Client: This site mixes exposed leucines and a tryptophan with many arginines, a lysine and a glutamate. How does an antibody cover the greasy parts while accommodating all that charge? The target is a nucleotidyltransferase domain-containing protein from Synechococcales, possibly just one domain of it.

Target sequence: MAPLDPHHAVLRRQWAAEVRQLEQRRLQLLSAAAEAAGCLRRRWPCLKEVWLFGSVLESKRFRRHSDIDLAVEGLAPADQSEAMGLVEQVLDRNLETAGEPGCSIDLVRLEDLDPHWRQRIRQRALQLA

Starting antibody Fv: VH: DVQLQESGPSLVKPSQTLSLTCSVTGDSISSRDWSWIRKFPGNRLEYMGFVNSGGSTDYNPSLKSRISITRDTSKNQYYLDLNSVTTEDTATYYCANDDLFYWGQGTLVTVSA VL: DIVLTQSPATLSVTPGNSVSLSCRASQSIEMSLHWYQQKSHESPRLLIKYTLFKGSGIPSRFSGSGSGTDFTLSINSVETEDFGMYFCQQDRFLPYTFGGGTKLEIK

Folding the sequences together gives this model.
Amino acid sequence: MAPLDPHHAVLRRQWAAEVRQLEQRRLQLLSAAAEAAGCLRRRWPCLKEVWLFGSVLESKRFRRHSDIDLAVEGLAPADQSEAMGLVEQVLDRNLETAGEPGCSIDLVRLEDLDPHWRQRIRQRALQLA
Amino acid sequence: DVQLQESGPSLVKPSQTLSLTCSVTGDSISSRDWSWIRKFPGNRLEYMGFVNSGGSTDYNPSLKSRISITRDTSKNQYYLDLNSVTTEDTATYYCANDDLFYWGQGTLVTVSA
Amino acid sequence: DIVLTQSPATLSVTPGNSVSLSCRASQSIEMSLHWYQQKSHESPRLLIKYTLFKGSGIPSRFSGSGSGTDFTLSINSVETEDFGMYFCQQDRFLPYTFGGGTKLEIK
Repeated sequence: MAPLDPHHAVLRRQWAAEVRQLEQRRLQLLSAAAEAAGCLRRRWPCLKEVWLFGSVLESKRFRRHSDIDLAVEGLAPADQSEAMGLVEQVLDRNLETAGEPGCSIDLVRLEDLDPHWRQRIRQRALQLA
Repeated sequence: DVQLQESGPSLVKPSQTLSLTCSVTGDSISSRDWSWIRKFPGNRLEYMGFVNSGGSTDYNPSLKSRISITRDTSKNQYYLDLNSVTTEDTATYYCANDDLFYWGQGTLVTVSA
Repeated sequence: DIVLTQSPATLSVTPGNSVSLSCRASQSIEMSLHWYQQKSHESPRLLIKYTLFKGSGIPSRFSGSGSGTDFTLSINSVETEDFGMYFCQQDRFLPYTFGGGTKLEIK
């Protein structure tokens, strides 16, 4: 292949930087999710489990617009809206401090999933230690 | 449940090609990335490389052109070929998914004249 | 390549006591440090992913901490089934690398 002109070299360096910035966003979201899980446990001490799942765990599938997916066990249905809001608040604060765009979250109660789907989530999910 | 199982010869002669198969059940290999790892005598682990969901590969530079990872989505299997082996390639070889959540049981391959 | 240095190489402990295993990276890998257990004649088992997060079915006595270059796996009240090899692994930068391991053995 003939050498690329200087403009193409600049674009390739910019793409490499964007790939690194995307990975940095993913790791920032992982850290924010750990903080959110801690906040959830302090607000609802009877929570049994908090799980993180989905594309945020997979650097090769994660996109800038990817959601943060959480699953919880031991949260009453009536509390789900407040729990969602708490997680959103933590993520928004962390992303704003980092100068990053917002992120959508999905929070599900494991009790609401059929047993097969629940098992599939746990096979690939991570629990805050 | 995802399960991985390695198969292939346990003894390979120097200068030959080491060829292993990983059979995957409980997931489609076309939906994820799949890895090979090896453990040398003395407990040193080496990440060898992966094949992604689109069939492209990334290899540890230490293995350069000696390594080839391929797949057959119709059999739900992926493969390791390591060319021109020496006794230093003696190791237990593992297949695993790309985030290393699930590992095969491992297969010891001895390279000996 | 990112070098992961695990210490100590061997750790002898009486069951019921707590231990900490160290992993140090040659440069920052942020939180992309993962811990695996391997017992004799078994495959590696994921314990902790991304420094903090336990894998499925991992007992509560295991926990992880650290960031950047310095990471710790803690085992509170070691049980007899915990003896074996422990490896750290990074996937922040290619090629992915493993630490040299810490052997946890009965004192």

Consultant: All structures and outcomes here are computed, not measured. H: and L: mark the binder's heavy and light chains, each numbered sequentially, and target residues have no prefix. The template is the best design so far.

Client: The first trial combines H:D27W, H:D33E, H:Y102Q and L:F53M. H:D27 has no steady contact, H:D33 pairs with K60, H:Y102 hydrogen-bonds to Q123's backbone, and L:F53 lies against L30, A34, L52, L126 and L128. Is binding predicted to drop?

Consultant: Yes, steeply, and no reliable pose emerges. Losing the aromatic ring over that hydrophobic patch may matter, but the substitutions cannot be judged separately.

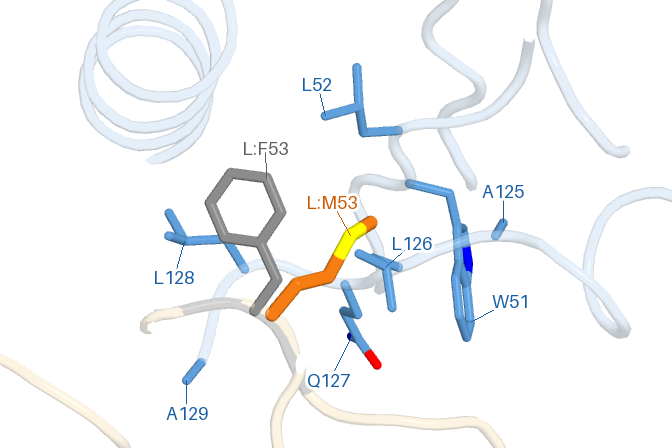
L:F53M overlaid on the earlier pose near L52, L126 and L128, with the old side chain gray, the new one orange and target residues blue. In every panel, a dashed line is a polar contact in that particular model; some don't hold up in repeat predictions, and the text doesn't count them.

Client: Framework residue L:K49 rests on L126. Is binding better after L:K49F, or not?

Consultant: Not. It is predicted to be far worse, with no trustworthy placement. A rigid ring may not fit where a flexible lysine does, even beside a leucine.

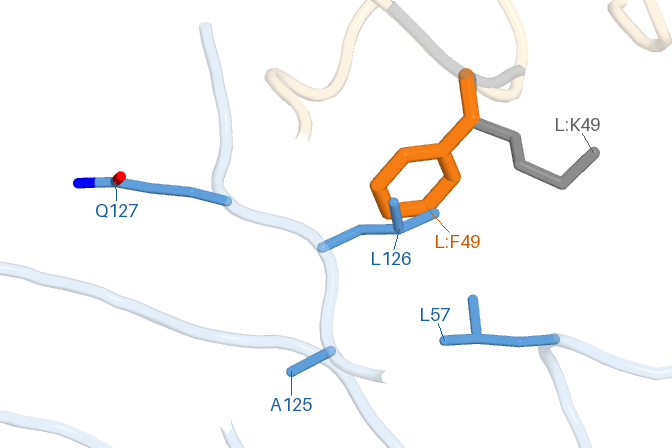
L:K49F overlaid on the earlier pose near L57 and L126.

Client: L:E30, in CDR-L1, touches L27. How would L:E30G change the interaction?

Consultant: It is predicted to weaken it greatly, leaving the docking uncertain. Glycine removes both packing and a negative charge near an arginine-rich surface, and might loosen the loop.

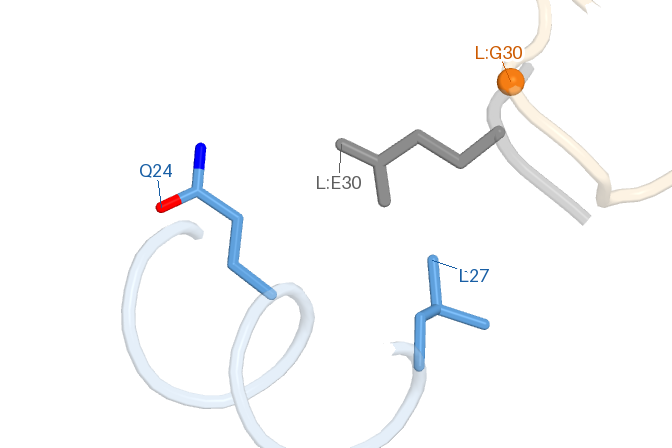
L:E30G with Q24 and L27.

Client: L:L52, in CDR-L2, only grazes A34, Q127, L128 and A129. Would L:L52G leave the binder binding any differently from the template?

Consultant: Yes, more strongly by prediction, so it is kept. The glycine makes no steady contact. Elsewhere, H:D98 gains a salt bridge with K60, and L:M31 loses contact with S31. Removing bulk may let the binder settle differently, though the local contacts don't explain the gain.

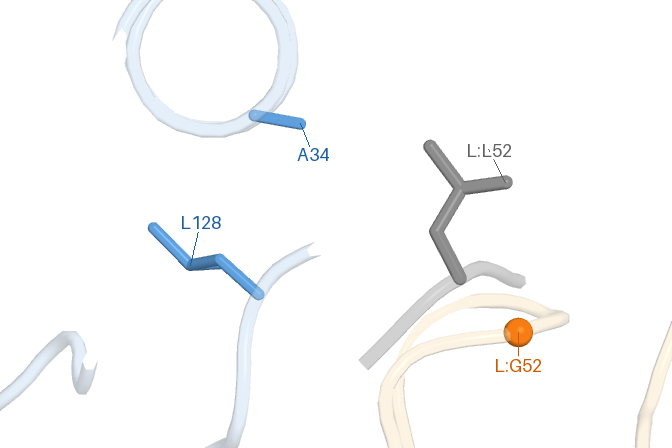
L:L52G with A34 and L128.

Client: L:F53 now covers L30, A34, L126 and L128. Assume L:F53Y is introduced. Is binding predicted to drop?

Consultant: No, it is predicted to rise, and the tyrosine joins the template. It covers the same residues and adds no hydrogen bond to the target. Its hydroxyl may suit the patch's watery edge, but the contacts leave the cause open.

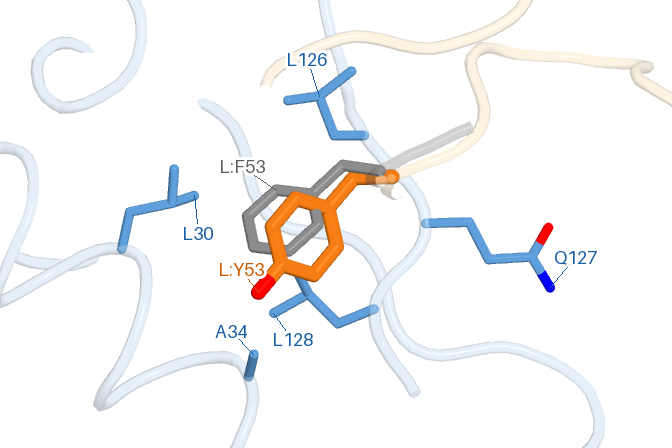
L:F53Y with L30, A34, L126 and L128.

Client: Next door, L:K54 makes a backbone-to-backbone hydrogen bond with Q127. Is binding better after L:K54R, or not?

Consultant: Not. The prediction is much worse, with no dependable pose. A backbone bond doesn't explain that sensitivity. Perhaps the broader guanidinium group disturbs the loop's fit against the target's strand.

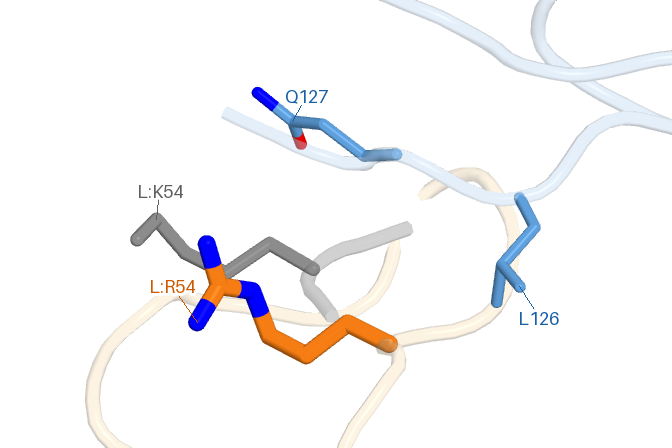
L:K54R with L126 and Q127.

Client: L:S56, also in CDR-L2, touches W51 and R122. How would L:S56Y change the interaction?

Consultant: It is predicted to strengthen it, and it carries forward. Tyrosine keeps both contacts and hydrogen-bonds to R122. H:R32 also comes against R124, while H:D99 meets E58 and bonds to S59's backbone. A ring probably offers tryptophan and arginine more surface than serine can.

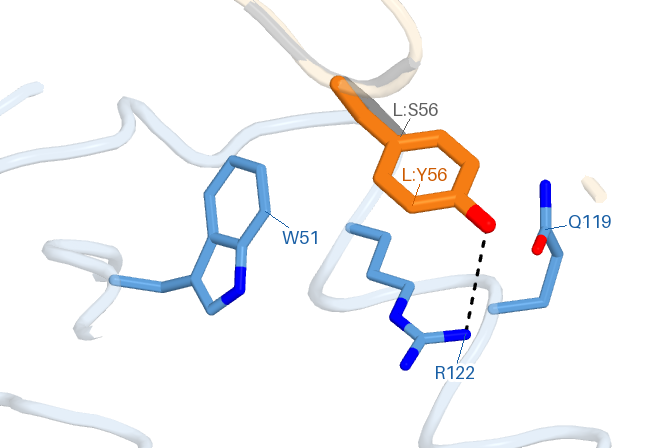
L:S56Y with W51, Q119 and R122.

Client: Consider H:R32D, H:S53Y, L:S32L and L:L94E together. H:R32, in CDR-H1, pairs with E58 but sits near R61, R120 and R124. H:S53 hydrogen-bonds to R61, L:S32 brushes L27, and L:L94 has no steady contact. Would this variant bind any differently?

Consultant: Yes, it is predicted to bind more strongly, and all four enter the template. H:D32 and H:D99 form salt bridges with R124. H:Y53 lies against R61, whose backbone-bonding partner shifts from H:S31 to H:S30. L:L32 settles on L27, while L:E94 still makes no lasting contact. Relieving repulsion among arginines and adding packing are both plausible reasons, but no substitution can take the credit alone.

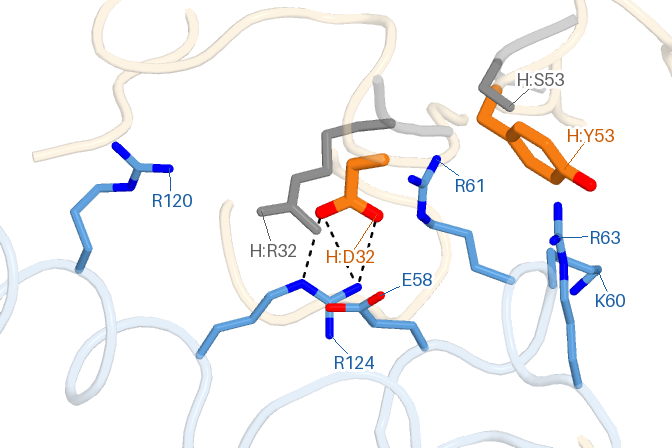
H:R32D and H:S53Y with E58, R61, R120 and R124.

Client: H:F101, in CDR-H3, nestles against L57, R124 and L126. Assume H:F101Q is introduced. Is binding predicted to drop?

Consultant: Yes, sharply. Glutamine bonds to R124's backbone and H:D27 pairs with R124, but the ring's packing disappears, as do H:D99's bonds to S59 and R124. The new polar contacts apparently cannot replace a hydrophobic anchor that may also position its loop.

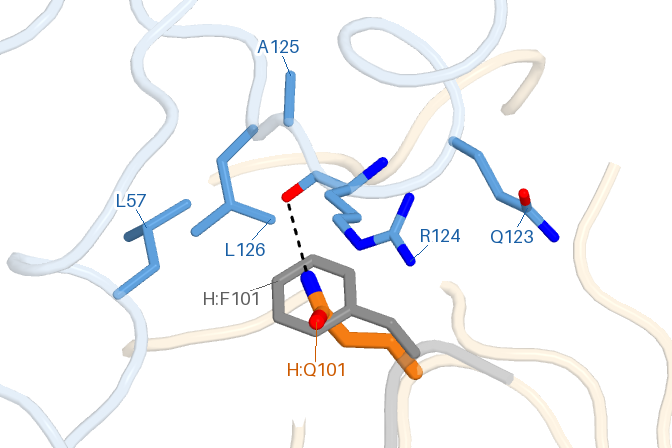
H:F101Q with L57, R124 and L126.

Client: L:G55, in CDR-L2, skims W51, A125 and L126. Is binding better after L:G55V, or not?

Consultant: Not better; it is predicted to be about level, so glycine stays. Valine hardly engages those residues either, and H:F101 loses touch with L57. There seems to be room here, but little to gain from valine.

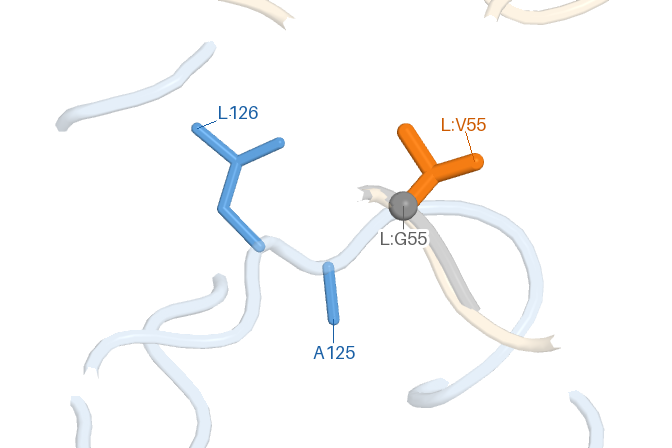
L:G55V with A125 and L126.

Client: Take H:G26L, H:D33L, L:Y50S and L:Y56R as one trial. H:G26 grazes R120, H:D33 touches K60, and L:Y56 lies on W51 and R122. L:Y50 hydrogen-bonds to R26 and covers L27, L30 and L126. How would the interaction change?

Consultant: It is predicted to weaken greatly, and the complex has no convincing arrangement. Removing two contacting rings and placing an arginine beside R122 are likely liabilities, though none is isolated.

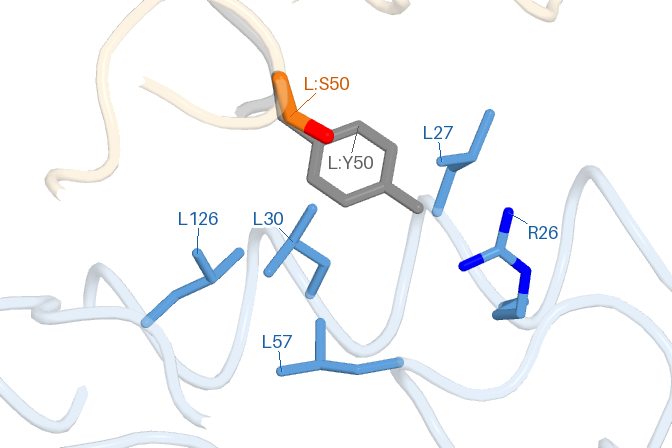
L:Y50S overlaid on the earlier pose near R26, L27, L30 and L126.

Client: Would L:Y56W alone, replacing the tyrosine against W51 and R122, alter binding relative to the template?

Consultant: No, the prediction is essentially the same, and tyrosine stays. Tryptophan meets the same two residues, suggesting that an aromatic face matters more than the hydroxyl.

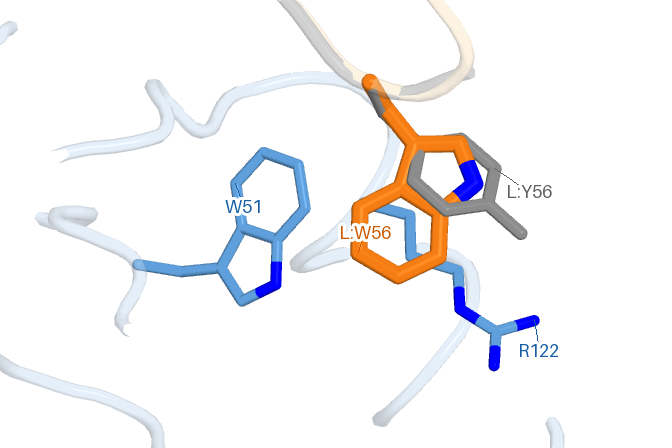
L:Y56W with W51 and R122.

Client: H:D33, in CDR-H1, rests against K60. Assume H:D33Y is introduced. Is binding predicted to drop?

Consultant: No, it is predicted to stay roughly level, and the template is unchanged. Tyrosine reaches K60 and R61, and R61's backbone-bonding partner switches back to H:S31. The acid seems dispensable here, perhaps because H:D98 already pairs with K60.

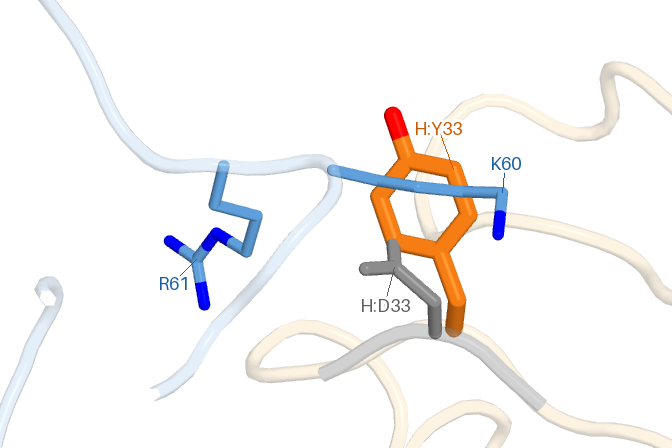
H:D33Y with K60 and R61.

Client: H:Y53, in CDR-H2, lies against R61. Is binding better after H:Y53H, or not?

Consultant: Not better; it is computed to be about the same, so tyrosine remains. Histidine also lies against R61, and either flat ring seems adequate.

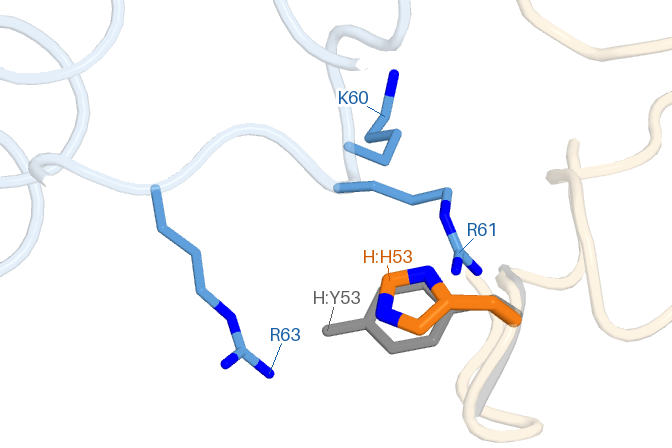
H:Y53H with K60, R61 and R63.

Client: What about H:S31Q, H:F101Y, L:Y50W and L:K54R together? H:S31 brushes R61, H:F101 contacts L57, R124 and L126, L:Y50 spans R26, L27, L30 and L126, and L:K54 bonds to Q127. How would the interaction change?

Consultant: It is predicted to weaken severely, with no credible pose. L:K54R does that on its own and could account for the result, so the other substitutions remain unresolved.

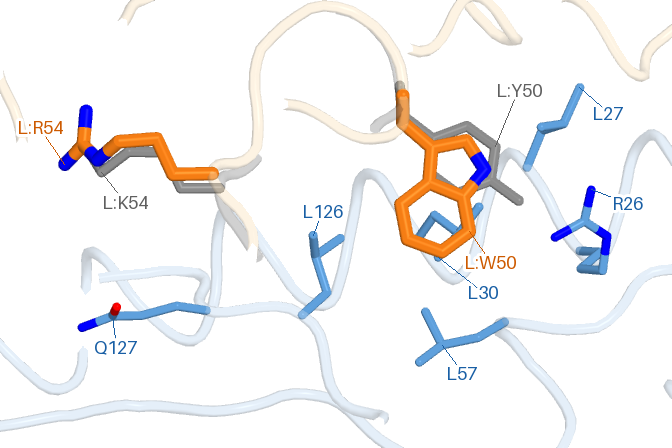
L:Y50W and L:K54R with R26, L30, L126 and Q127.

Client: Which design comes out best overall?

Consultant: The template carrying L:L52G, L:F53Y, L:S56Y, H:R32D, H:S53Y, L:S32L and L:L94E. It is predicted to bind far better than the start, with a confidently modelled interface.

Its sequence: VH: DVQLQESGPSLVKPSQTLSLTCSVTGDSISSDDWSWIRKFPGNRLEYMGFVNYGGSTDYNPSLKSRISITRDTSKNQYYLDLNSVTTEDTATYYCANDDLFYWGQGTLVTVSA VL: DIVLTQSPATLSVTPGNSVSLSCRASQSIEMLLHWYQQKSHESPRLLIKYTGYKGYGIPSRFSGSGSGTDFTLSINSVETEDFGMYFCQQDRFEPYTFGGGTKLEIK

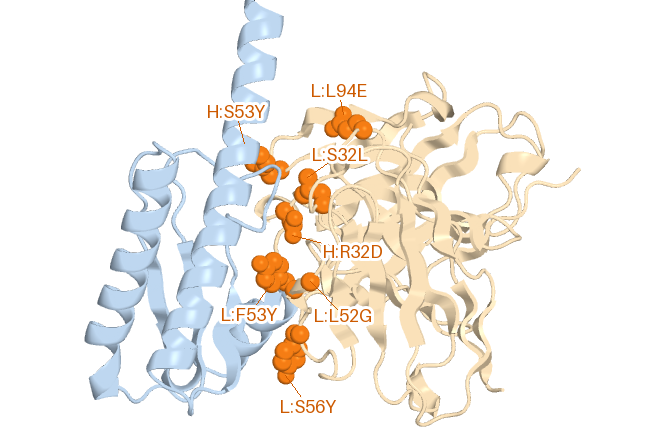
The whole final complex, with the target pale blue, the binder pale orange and side chains that differ from the start as orange spheres.

Client: So what does this target want from a binder?

Consultant: The predictions favor aromatic cover for its hydrophobic surface: H:F101 against L57, R124 and L126, L:Y53 over L30, A34, L126 and L128, and tyrosine or tryptophan at L:56 against W51 and R122. L:Y50 also sits centrally, though it is never changed alone.

Around that core, they favor acids facing the basic residues. In the final model, H:D32 and H:D99 meet R124, H:D98 meets K60, H:D27 meets R120, and L:E30 meets R20. Glycine is favored over leucine at L:52, while H:33, H:53 and L:55 tolerate the alternatives tried singly.

The predictions argue for keeping both lysines, L:K49 and L:K54, and against swapping them for phenylalanine and arginine respectively, stripping L:E30 to glycine, or trading H:F101's ring for glutamine.